Engineer: This site mixes exposed hydrocarbon with acidic and basic side chains, so a binder has to cover the greasy parts while accommodating both charges. The target is a bacterial nuclear transport factor 2 family protein, and the binder is an antibody Fv.

Target: MSTVENKKLIQDVFAAWARGDGAAFFNTLADDVRWTVIGSCPVSRTYTSRQQFLEGAAKPLSEKLAGPIQPTVRNVIAEGDSVVVQWDGRATTKAGKPYNNSYCWVMRLENGKVKEGTAYIDTELVSELWRS

Starting Fv: VH: QVQLQQSDAELVKPGASVKISCKASGYTFTTFNMHWAKQKPEQGLEWIGYIDPNIGTTKYNEKFKGKATLTADKSSSTAYMQLNSLTSEDSAVYFCKRDGDDHWGQGTTLTVSS VL: DIQMTQSPASLSVSVGETVTITCRASENIDFYLAWYQQKQGKSPQLLVYAADKLADGVPSRFSGSGSGTQYSLKINSLQSEDFGSYYCQHYVNNVRTFGGGTRLEIK

The predicted pose of the binder on its target:
């Protein structure tokens, strides 16, 4: 797919997520995606499949939240096969406290699927969820 | 350009089954959930359920469990809704809708008549 | 299940008037609320999502507001193309529950 098509796909994925379809992002991941969460929080590592990422990061995080993260896209930059999204997430923990993180996701696409991704996030906010 | 093309109107007898199709084009079919809704004449919209076409999982409005079955065919980029044991209460326009922006099918009119 | 109660069921108004349509949810839906417009014989079109965010291409005379269980759609300076039906919809837990609708008719 072209750079413009990759950019549009990722924009559509975030629009769907913002309207309650968080599954769209996971369905954009290739089965063998390499997804890295930076830093040293409890979910920081490189996941080497979609299922590994879902079970090791996404599901444990979602279990600490009262509902899905509501994204707001700040900027989308695309070049070659890469799409970069700067975005903010709003959520509430099950205890009723805000969980408002900031993200920069760097993704490389192949045939309409994310093959590699790196999530730059505020890892301290994630670590606080595990300590509470 | 995203398009959802639904199958033609159906006229069927009570007790029969019908399968309505929704063919997707202009995007990667497996990325987004496909929803279905019912609208009777002069009445509001009712959500039926959705299917995740990538993995085949579904979620239904409890009112439509046993009435509707949602499936998807990745190779033809087509979502299907089967309606069983039809009665006059099932006469309606049925829409498919992709998650995201305004991506609705044109509607399929089902008339159940003896 | 969360029920949506939409009011009024119908309105008869003139071009240039300002209208407000309301939706009440049976429990907190935390801004997971959309508004749709449907013209006769057409599929619904999204106006507002997340309670107060306008969909692309929607005129600024439309606005959404509310929180918790109470939400409103406001149409300022109503235009002839605004007549039709309006639906609220919550999407908590990825369901899609519509309100009963409001028919907006020319006076």
């Amino acid at each position: 797919m072209s750079t413009v098509e990759n950019k549009k796909l990722i924009q559509d994925v975030f629009a769907a997520w913002a309207r309650g379809d968080g599954a769209a992002f996971f369905n954009t991941l290739a089965d063998d995606v390499r997804w890295t969460v930076i830093g040293s929080c409890p979910v920081s590592r490189t996941y080497t499949s979609r299922q590994q990422f879902l079970e090791g990061a996404a599901k444990p995080l979602s279990e600490k939240l009262a509902g899905p993260i509501q994204p707001t896209v700040r900027n989308v930059i695309a070049e070659g096969d890469s799409v970069v999204v700067q975005w903010d997430g709003r959520a509430t923990t099950k205890a009723g406290k805000p969980y408002n993180n900031s993200y920069c996701w760097v993704m490389r696409l192949e045939n309409g699927k994310v093959k590699e991704g790196t999530a730059y996030i505020d890892t301290e906010l994630v670590s606080e969820l595990w300590r509470s | 350009q995203v398009q959802l093309q639904q199958s033609d109107a159906e006229l069927v007898k009570p007790g029969a089954s019908v399968k309505i199709s929704c063919k997707a084009s202009g995007y990667t079919f497996t990325t987004f959930n496909m929803h279905w809704a019912k609208q009777k004449p002069e009445q509001g919209l009712e959500w039926i359920g959705y299917i995740d076409p990538n993995i085949g999982t579904t979620k239904y409005n409890e009112k439509f469990k046993g009435k509707a079955t949602l499936t998807a065919d990745k190779s033809s980029s087509t979502a299907y809704m089967q309606l069983n044991s039809l009665t006059s209460e099932d006469s309606a326009v049925y829409f498919c809708k992709r998650d995201g922006d305004d991506h609705w099918g044109q509607g399929t009119t089902l008339t159940v008549s003896s | 299940d969360i029920q949506m109660t939409q009011s009024p069921a119908s309105l008869s108004v003139s071009v240039g008037e300002t209208v407000t349509i309301t939706c009440r949810a049976s429990e907190n839906i935390d801004f997971y609320l959309a508004w749709y417009q449907q013209k006769q014989g057409k599929s619904p079109q999204l106006l507002v999502y997340a309670a107060d965010k306008l969909a692309d291409g929607v005129p600024s005379r439309f606005s959404g507001s509310g929180s918790g269980t109470q939400y409103s759609l406001k149409i300022n300076s109503l235009q002839s193309e605004d007549f039709g039906s309006y639906y609220c919809q919550h999407y908590v837990n990825n369901v899609r529950t519509f309100g009963g609708g409001t028919r907006l008719e020319i006076k």

H: and L: mark the heavy and light chains, each numbered sequentially, and target residues have no prefix. How does the Fv sit?

Analyst: All structures and outcomes here are computed predictions, untested by experiment. H:F32 lies against D12, V13, A16 and A24 on the target's helices. H:N33 hydrogen-bonds to D21, and H:D52 and H:N54 to N27. The light chain meets R19, G20, P68, Q70 and R90. This design is the first parent, meaning the best so far.

Engineer: True or false: L:Y91L would boost predicted affinity.

Analyst: False; predicted affinity goes down, and the parent stays. In CDR-L3, L:Y91 rests against R19 and G20. Leucine may be a poor substitute for a flat ring there, but the mutant has no reliable pose, so its contacts cannot be read.

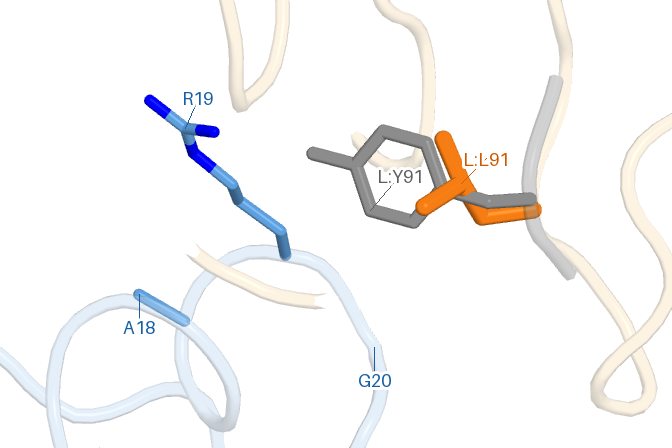
L:Y91L overlaid on the parent's pose near A18, R19 and G20, with the old side chain gray, the new one orange and target residues blue. Here and below, any dashes link polar atoms that lie close in one sampled model; the text counts only contacts that most of the models share.

Engineer: Is L:Y49L modelled as a stronger or weaker binder than the parent?

Analyst: Weaker in the model, so it is dropped. This framework tyrosine only grazes R19, and leucine actually sits more firmly against it. However, the hydrogen bonds from H:D52 to N27 and from the H:G100 backbone to R19 disappear, L:Y32 leaves P68, and L:R96 nears the like-charged R19. Losing the ring seems to unsettle the wider interface.

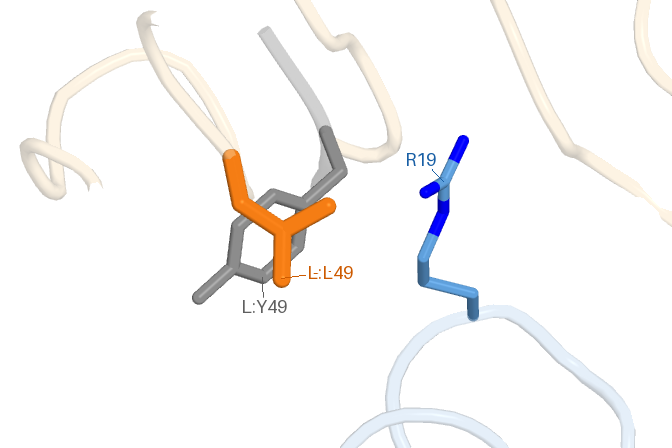
L:Y49L beside the target's R19.

Engineer: Would H:T31I/L:Y32R/L:V92F be expected to bind better or worse?

Analyst: Better, by prediction, and it becomes the parent. In CDR-H1, threonine only brushes the helices, whereas H:I31 nestles against L9 and A24 and bonds to N27 through its backbone. In CDR-L1, L:R32 keeps the tyrosine's P68 contact and backbone hydrogen bond but gives up Q70, which L:A50 now touches. L:F92 skims A66 and G67, where valine had no lasting contact. L:R96 also gains a hydrogen bond to the G20 backbone. With three mutations together, none can claim the credit.

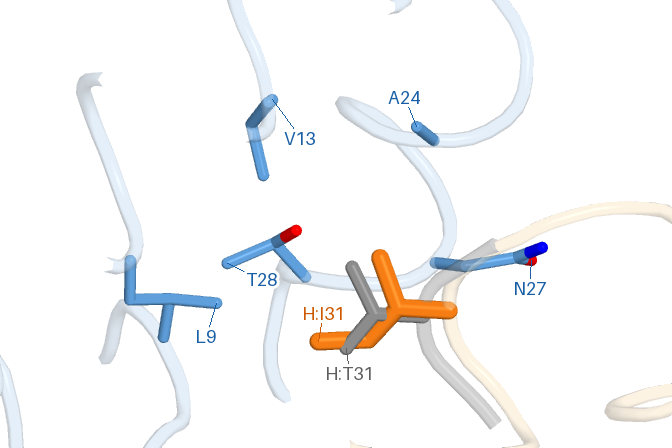
H:T31I among L9, V13, A24, N27 and T28.

Engineer: Tighter or looser predicted binding after L:R96N?

Analyst: Much looser in the model, so arginine stays. From CDR-L3 it reaches the G20 backbone, while asparagine holds no steady contact. A new backbone hydrogen bond from H:N33 to D21 does not compensate. The position probably needs arginine's reach, and perhaps its charge, with the acidic D21 next to G20.

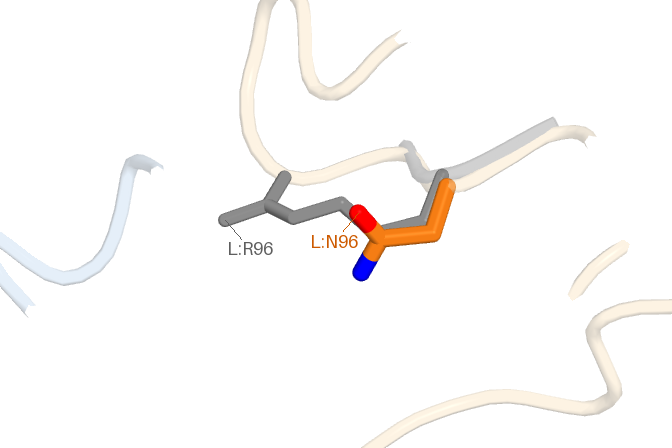
L:R96N with the parent overlaid on the mutant's pose and no target residue close enough to draw.

Engineer: Does H:D52N reduce predicted binding?

Analyst: No, predicted binding holds, and the parent is unchanged. Both side chains hydrogen-bond to N27 from CDR-H2, which suggests that this neutral partner needs no charge opposite it. Elsewhere, H:N33 gains a backbone bond to D21, while L:L46 leaves R19 and L:A50 leaves Q70.

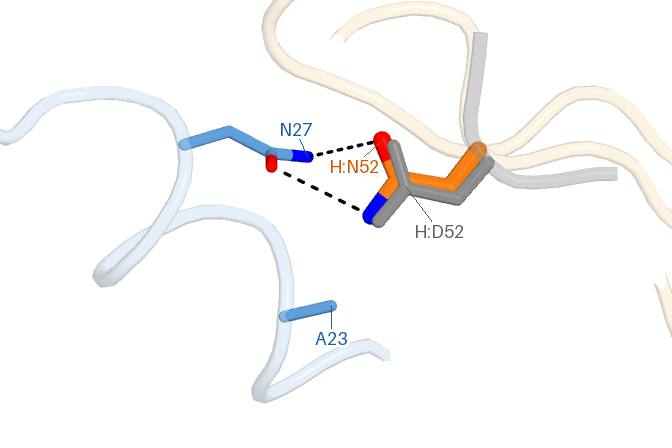
H:D52N near A23 and N27.

Engineer: True or false: H:D102N/L:A55E would raise computed affinity.

Analyst: True, computed affinity goes up, and both mutations carry forward. In CDR-L2, alanine has no stable target contact, but L:E55 forms a salt bridge with R19. Position H:102 in CDR-H3 makes no steady contact before or after. H:I31 adds T28 and H:N33 bonds to D21 through its backbone, while L:A50 loses Q70. The charge pair is the plausible explanation, though neither mutation is tested alone.

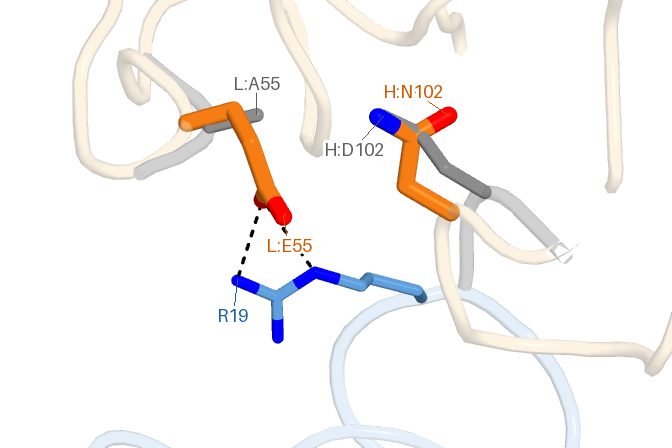
L:A55E and H:D102N with the target's R19.

Engineer: Is H:D99A predicted to be stronger or weaker than that parent?

Analyst: Stronger, as modelled, making it the new parent. H:D99 in CDR-H3 presses one carboxylate against another, that of D21. Alanine keeps the contact without the charge. H:H35 now touches and hydrogen-bonds to D21, although H:N33 loses its backbone bond and H:D101 sits near the like-charged D12. Relieving repulsion at D21 likely accounts for the gain.

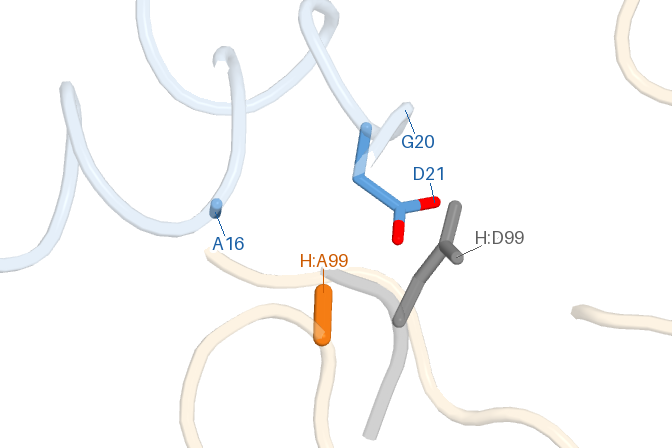
H:D99A beside A16, G20 and D21.

Engineer: Would H:F32M/L:R96W bind better or worse in the model?

Analyst: Far worse by prediction, and neither is kept. H:F32 in CDR-H1 now spans L9, D12, V13, A16 and A24, and methionine loses L9 and V13. L:R96 has both its G20 hydrogen bond and a salt bridge to D21 in this parent, while tryptophan makes no lasting contact. H:H35 lets go of D21 and H:D101 loses a salt bridge to R19, despite small additions at H:N33 and L:F92. The arginine's loss fits the L:R96N result, but methionine may contribute too.

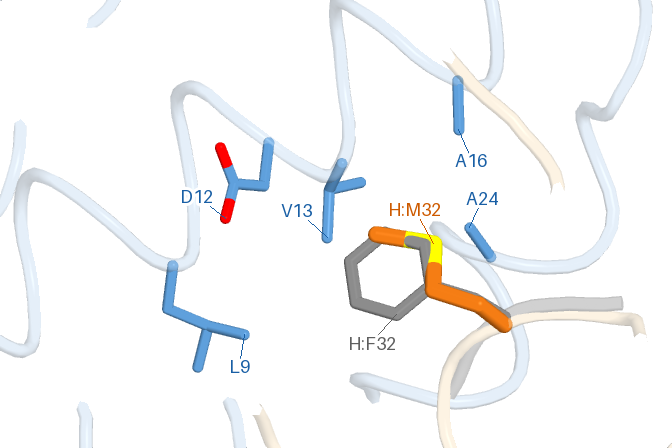
H:F32M against L9, D12, V13, A16 and A24.

Engineer: Is binding expected to be tighter or looser after H:G100Q?

Analyst: Looser, the prediction says, so glycine remains. It lightly touches A15, A16 and R19 from CDR-H3. Glutamine only grazes R19, and the neighboring H:D101 loses its salt bridge to that residue. The loop may need glycine's small size or backbone freedom to lie close to the helix.

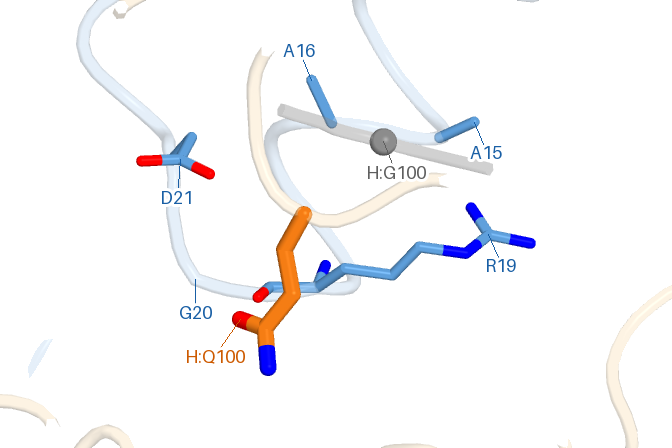
H:G100Q near A15, A16, R19, G20 and D21.

Engineer: Does L:Y49W reduce computed binding?

Analyst: No, computed binding holds, and the parent stands. By now L:Y49 lies against A18 and R19, and tryptophan does the same. Given the leucine result in an earlier parent, an aromatic face seems useful here, while a larger one adds nothing evident.

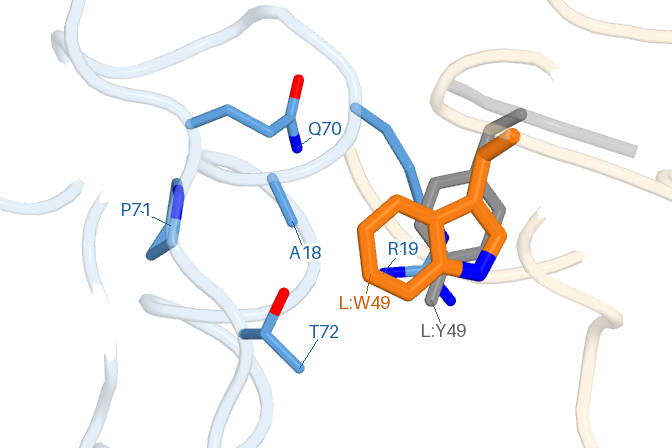
L:Y49W with A18, R19, Q70, P71 and T72.

Engineer: True or false: H:I31T/H:D52N would improve predicted affinity.

Analyst: False; predicted affinity stays level, and neither is adopted. Threonine loses L9 but keeps A24 and the backbone bond to N27, and H:N52 still hydrogen-bonds to N27. H:T30 adds its own backbone bond to N27, and H:D101 is no longer close to D12. Isoleucine therefore looks dispensable in this setting, another reason not to credit it alone for the triple mutant's gain.

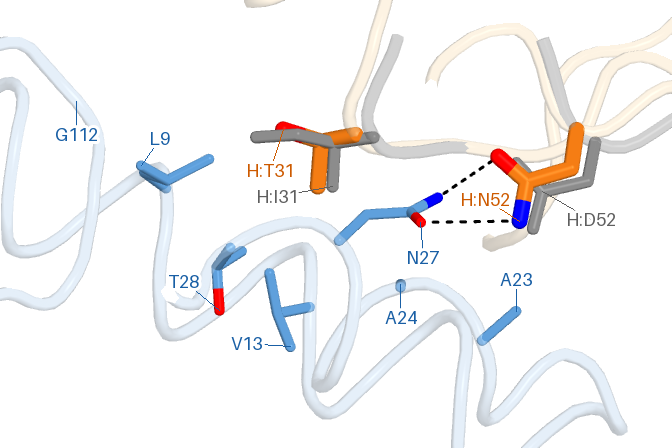
H:I31T and H:D52N around L9, V13, A23, A24, N27 and T28.

Engineer: Is H:R98W a stronger or weaker binder, as modelled?

Analyst: Neither; it is predicted to be about on par, so the parent stays. This CDR-H3 arginine only brushes D12, while tryptophan lies against it. H:I31 gains contact with N27 and L:Y91 bonds to the A18 backbone, but H:D101 loses its R19 salt bridge. These changes may cancel. Losing that bridge is evidently not always costly, so it may not fully explain H:G100Q.

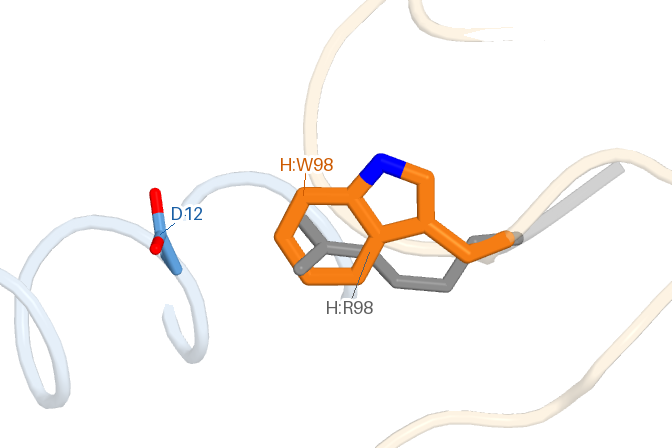
H:R98W beside the target's D12.

Engineer: Would H:F32N be predicted to bind better or worse?

Analyst: Worse in the model, and phenylalanine is retained. Its ring covers the patch from L9 to A24, whereas asparagine merely skims A16 and A24. H:I31 also loses L9, H:N33 its hydrogen bond to D21, and H:H35 its packing there, with only L:F92 gaining contact, at G67. A small polar group probably cannot cover this mostly nonpolar surface or steady the neighboring residues.

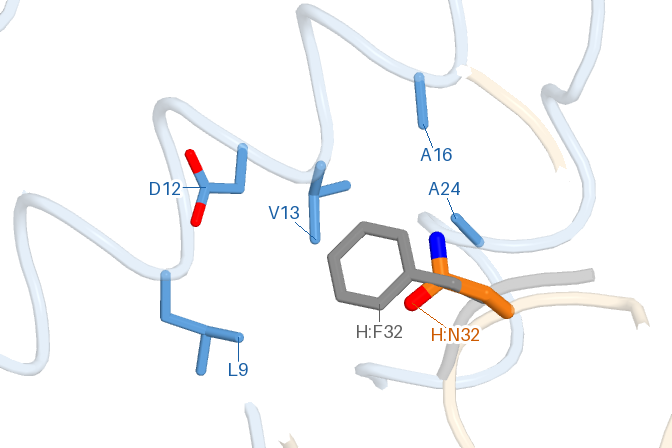
H:F32N facing L9, D12, V13, A16 and A24.

Engineer: Tighter or looser computed binding after H:F32K/H:G100P/L:R32S?

Analyst: Far looser, by prediction, and all three are discarded. The parent has a ring on the helical patch, a glycine close to the helix and an arginine holding P68. The mutant has no dependable pose, so new contacts cannot explain the result. Lysine's charge, proline's rigidity and serine's short reach could each hurt, but their effects are not separable.

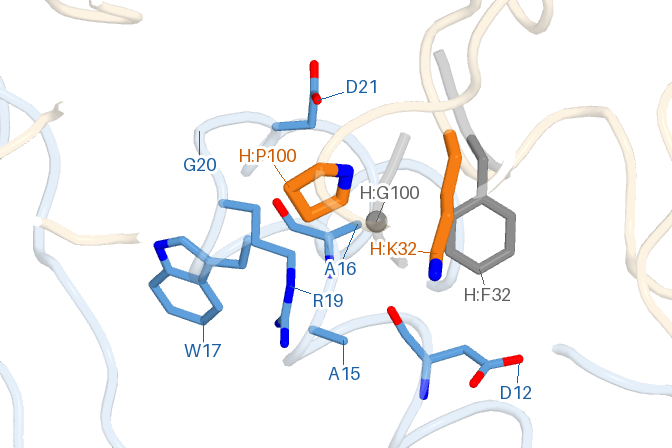
H:F32K and H:G100P overlaid on the parent's pose near D12, A15, A16, W17, R19, G20 and D21.

Engineer: Which design comes out best overall?

Analyst: The one carrying H:T31I/H:D99A/H:D102N/L:Y32R/L:A55E/L:V92F. It is predicted to bind far better than the starting Fv, with a confidently modelled interface.

Final Fv: VH: QVQLQQSDAELVKPGASVKISCKASGYTFTIFNMHWAKQKPEQGLEWIGYIDPNIGTTKYNEKFKGKATLTADKSSSTAYMQLNSLTSEDSAVYFCKRAGDNHWGQGTTLTVSS VL: DIQMTQSPASLSVSVGETVTITCRASENIDFRLAWYQQKQGKSPQLLVYAADKLEDGVPSRFSGSGSGTQYSLKINSLQSEDFGSYYCQHYFNNVRTFGGGTRLEIK

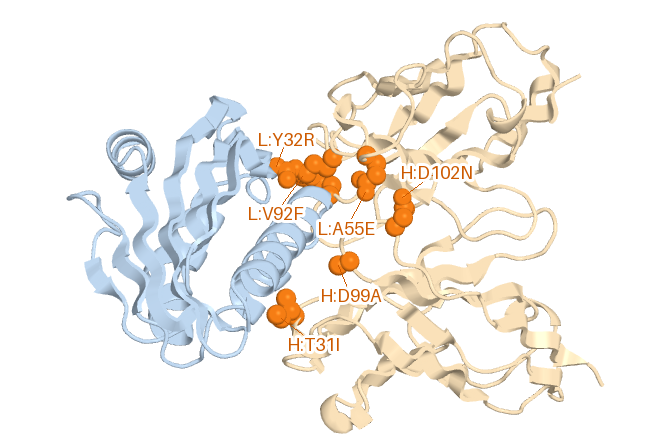
The final complex, with the target pale blue, the binder pale orange and side chains that differ from the start as orange spheres.

Engineer: What does this target want from a binder?

Analyst: The predictions favor a large hydrophobic ring at H:32, over L9, V13, A16 and A24. Around G20 and D21, they favor a long, positive arginine at L:96 and a small, neutral residue at H:99, with H:N33 and H:H35 supplying hydrogen bonds. R19 appears best served by aromatics at L:49 and L:91 and an acid at L:55, though that acid's benefit is not isolated. N27 takes hydrogen bonds from H:N54 and from either aspartate or asparagine at H:52, and H:31 and H:98 also tolerate some change.

The predictions argue against an acid facing D21, leucine in place of either aromatic by R19, a small polar residue at H:32, and giving up L:R96 or the compact H:G100.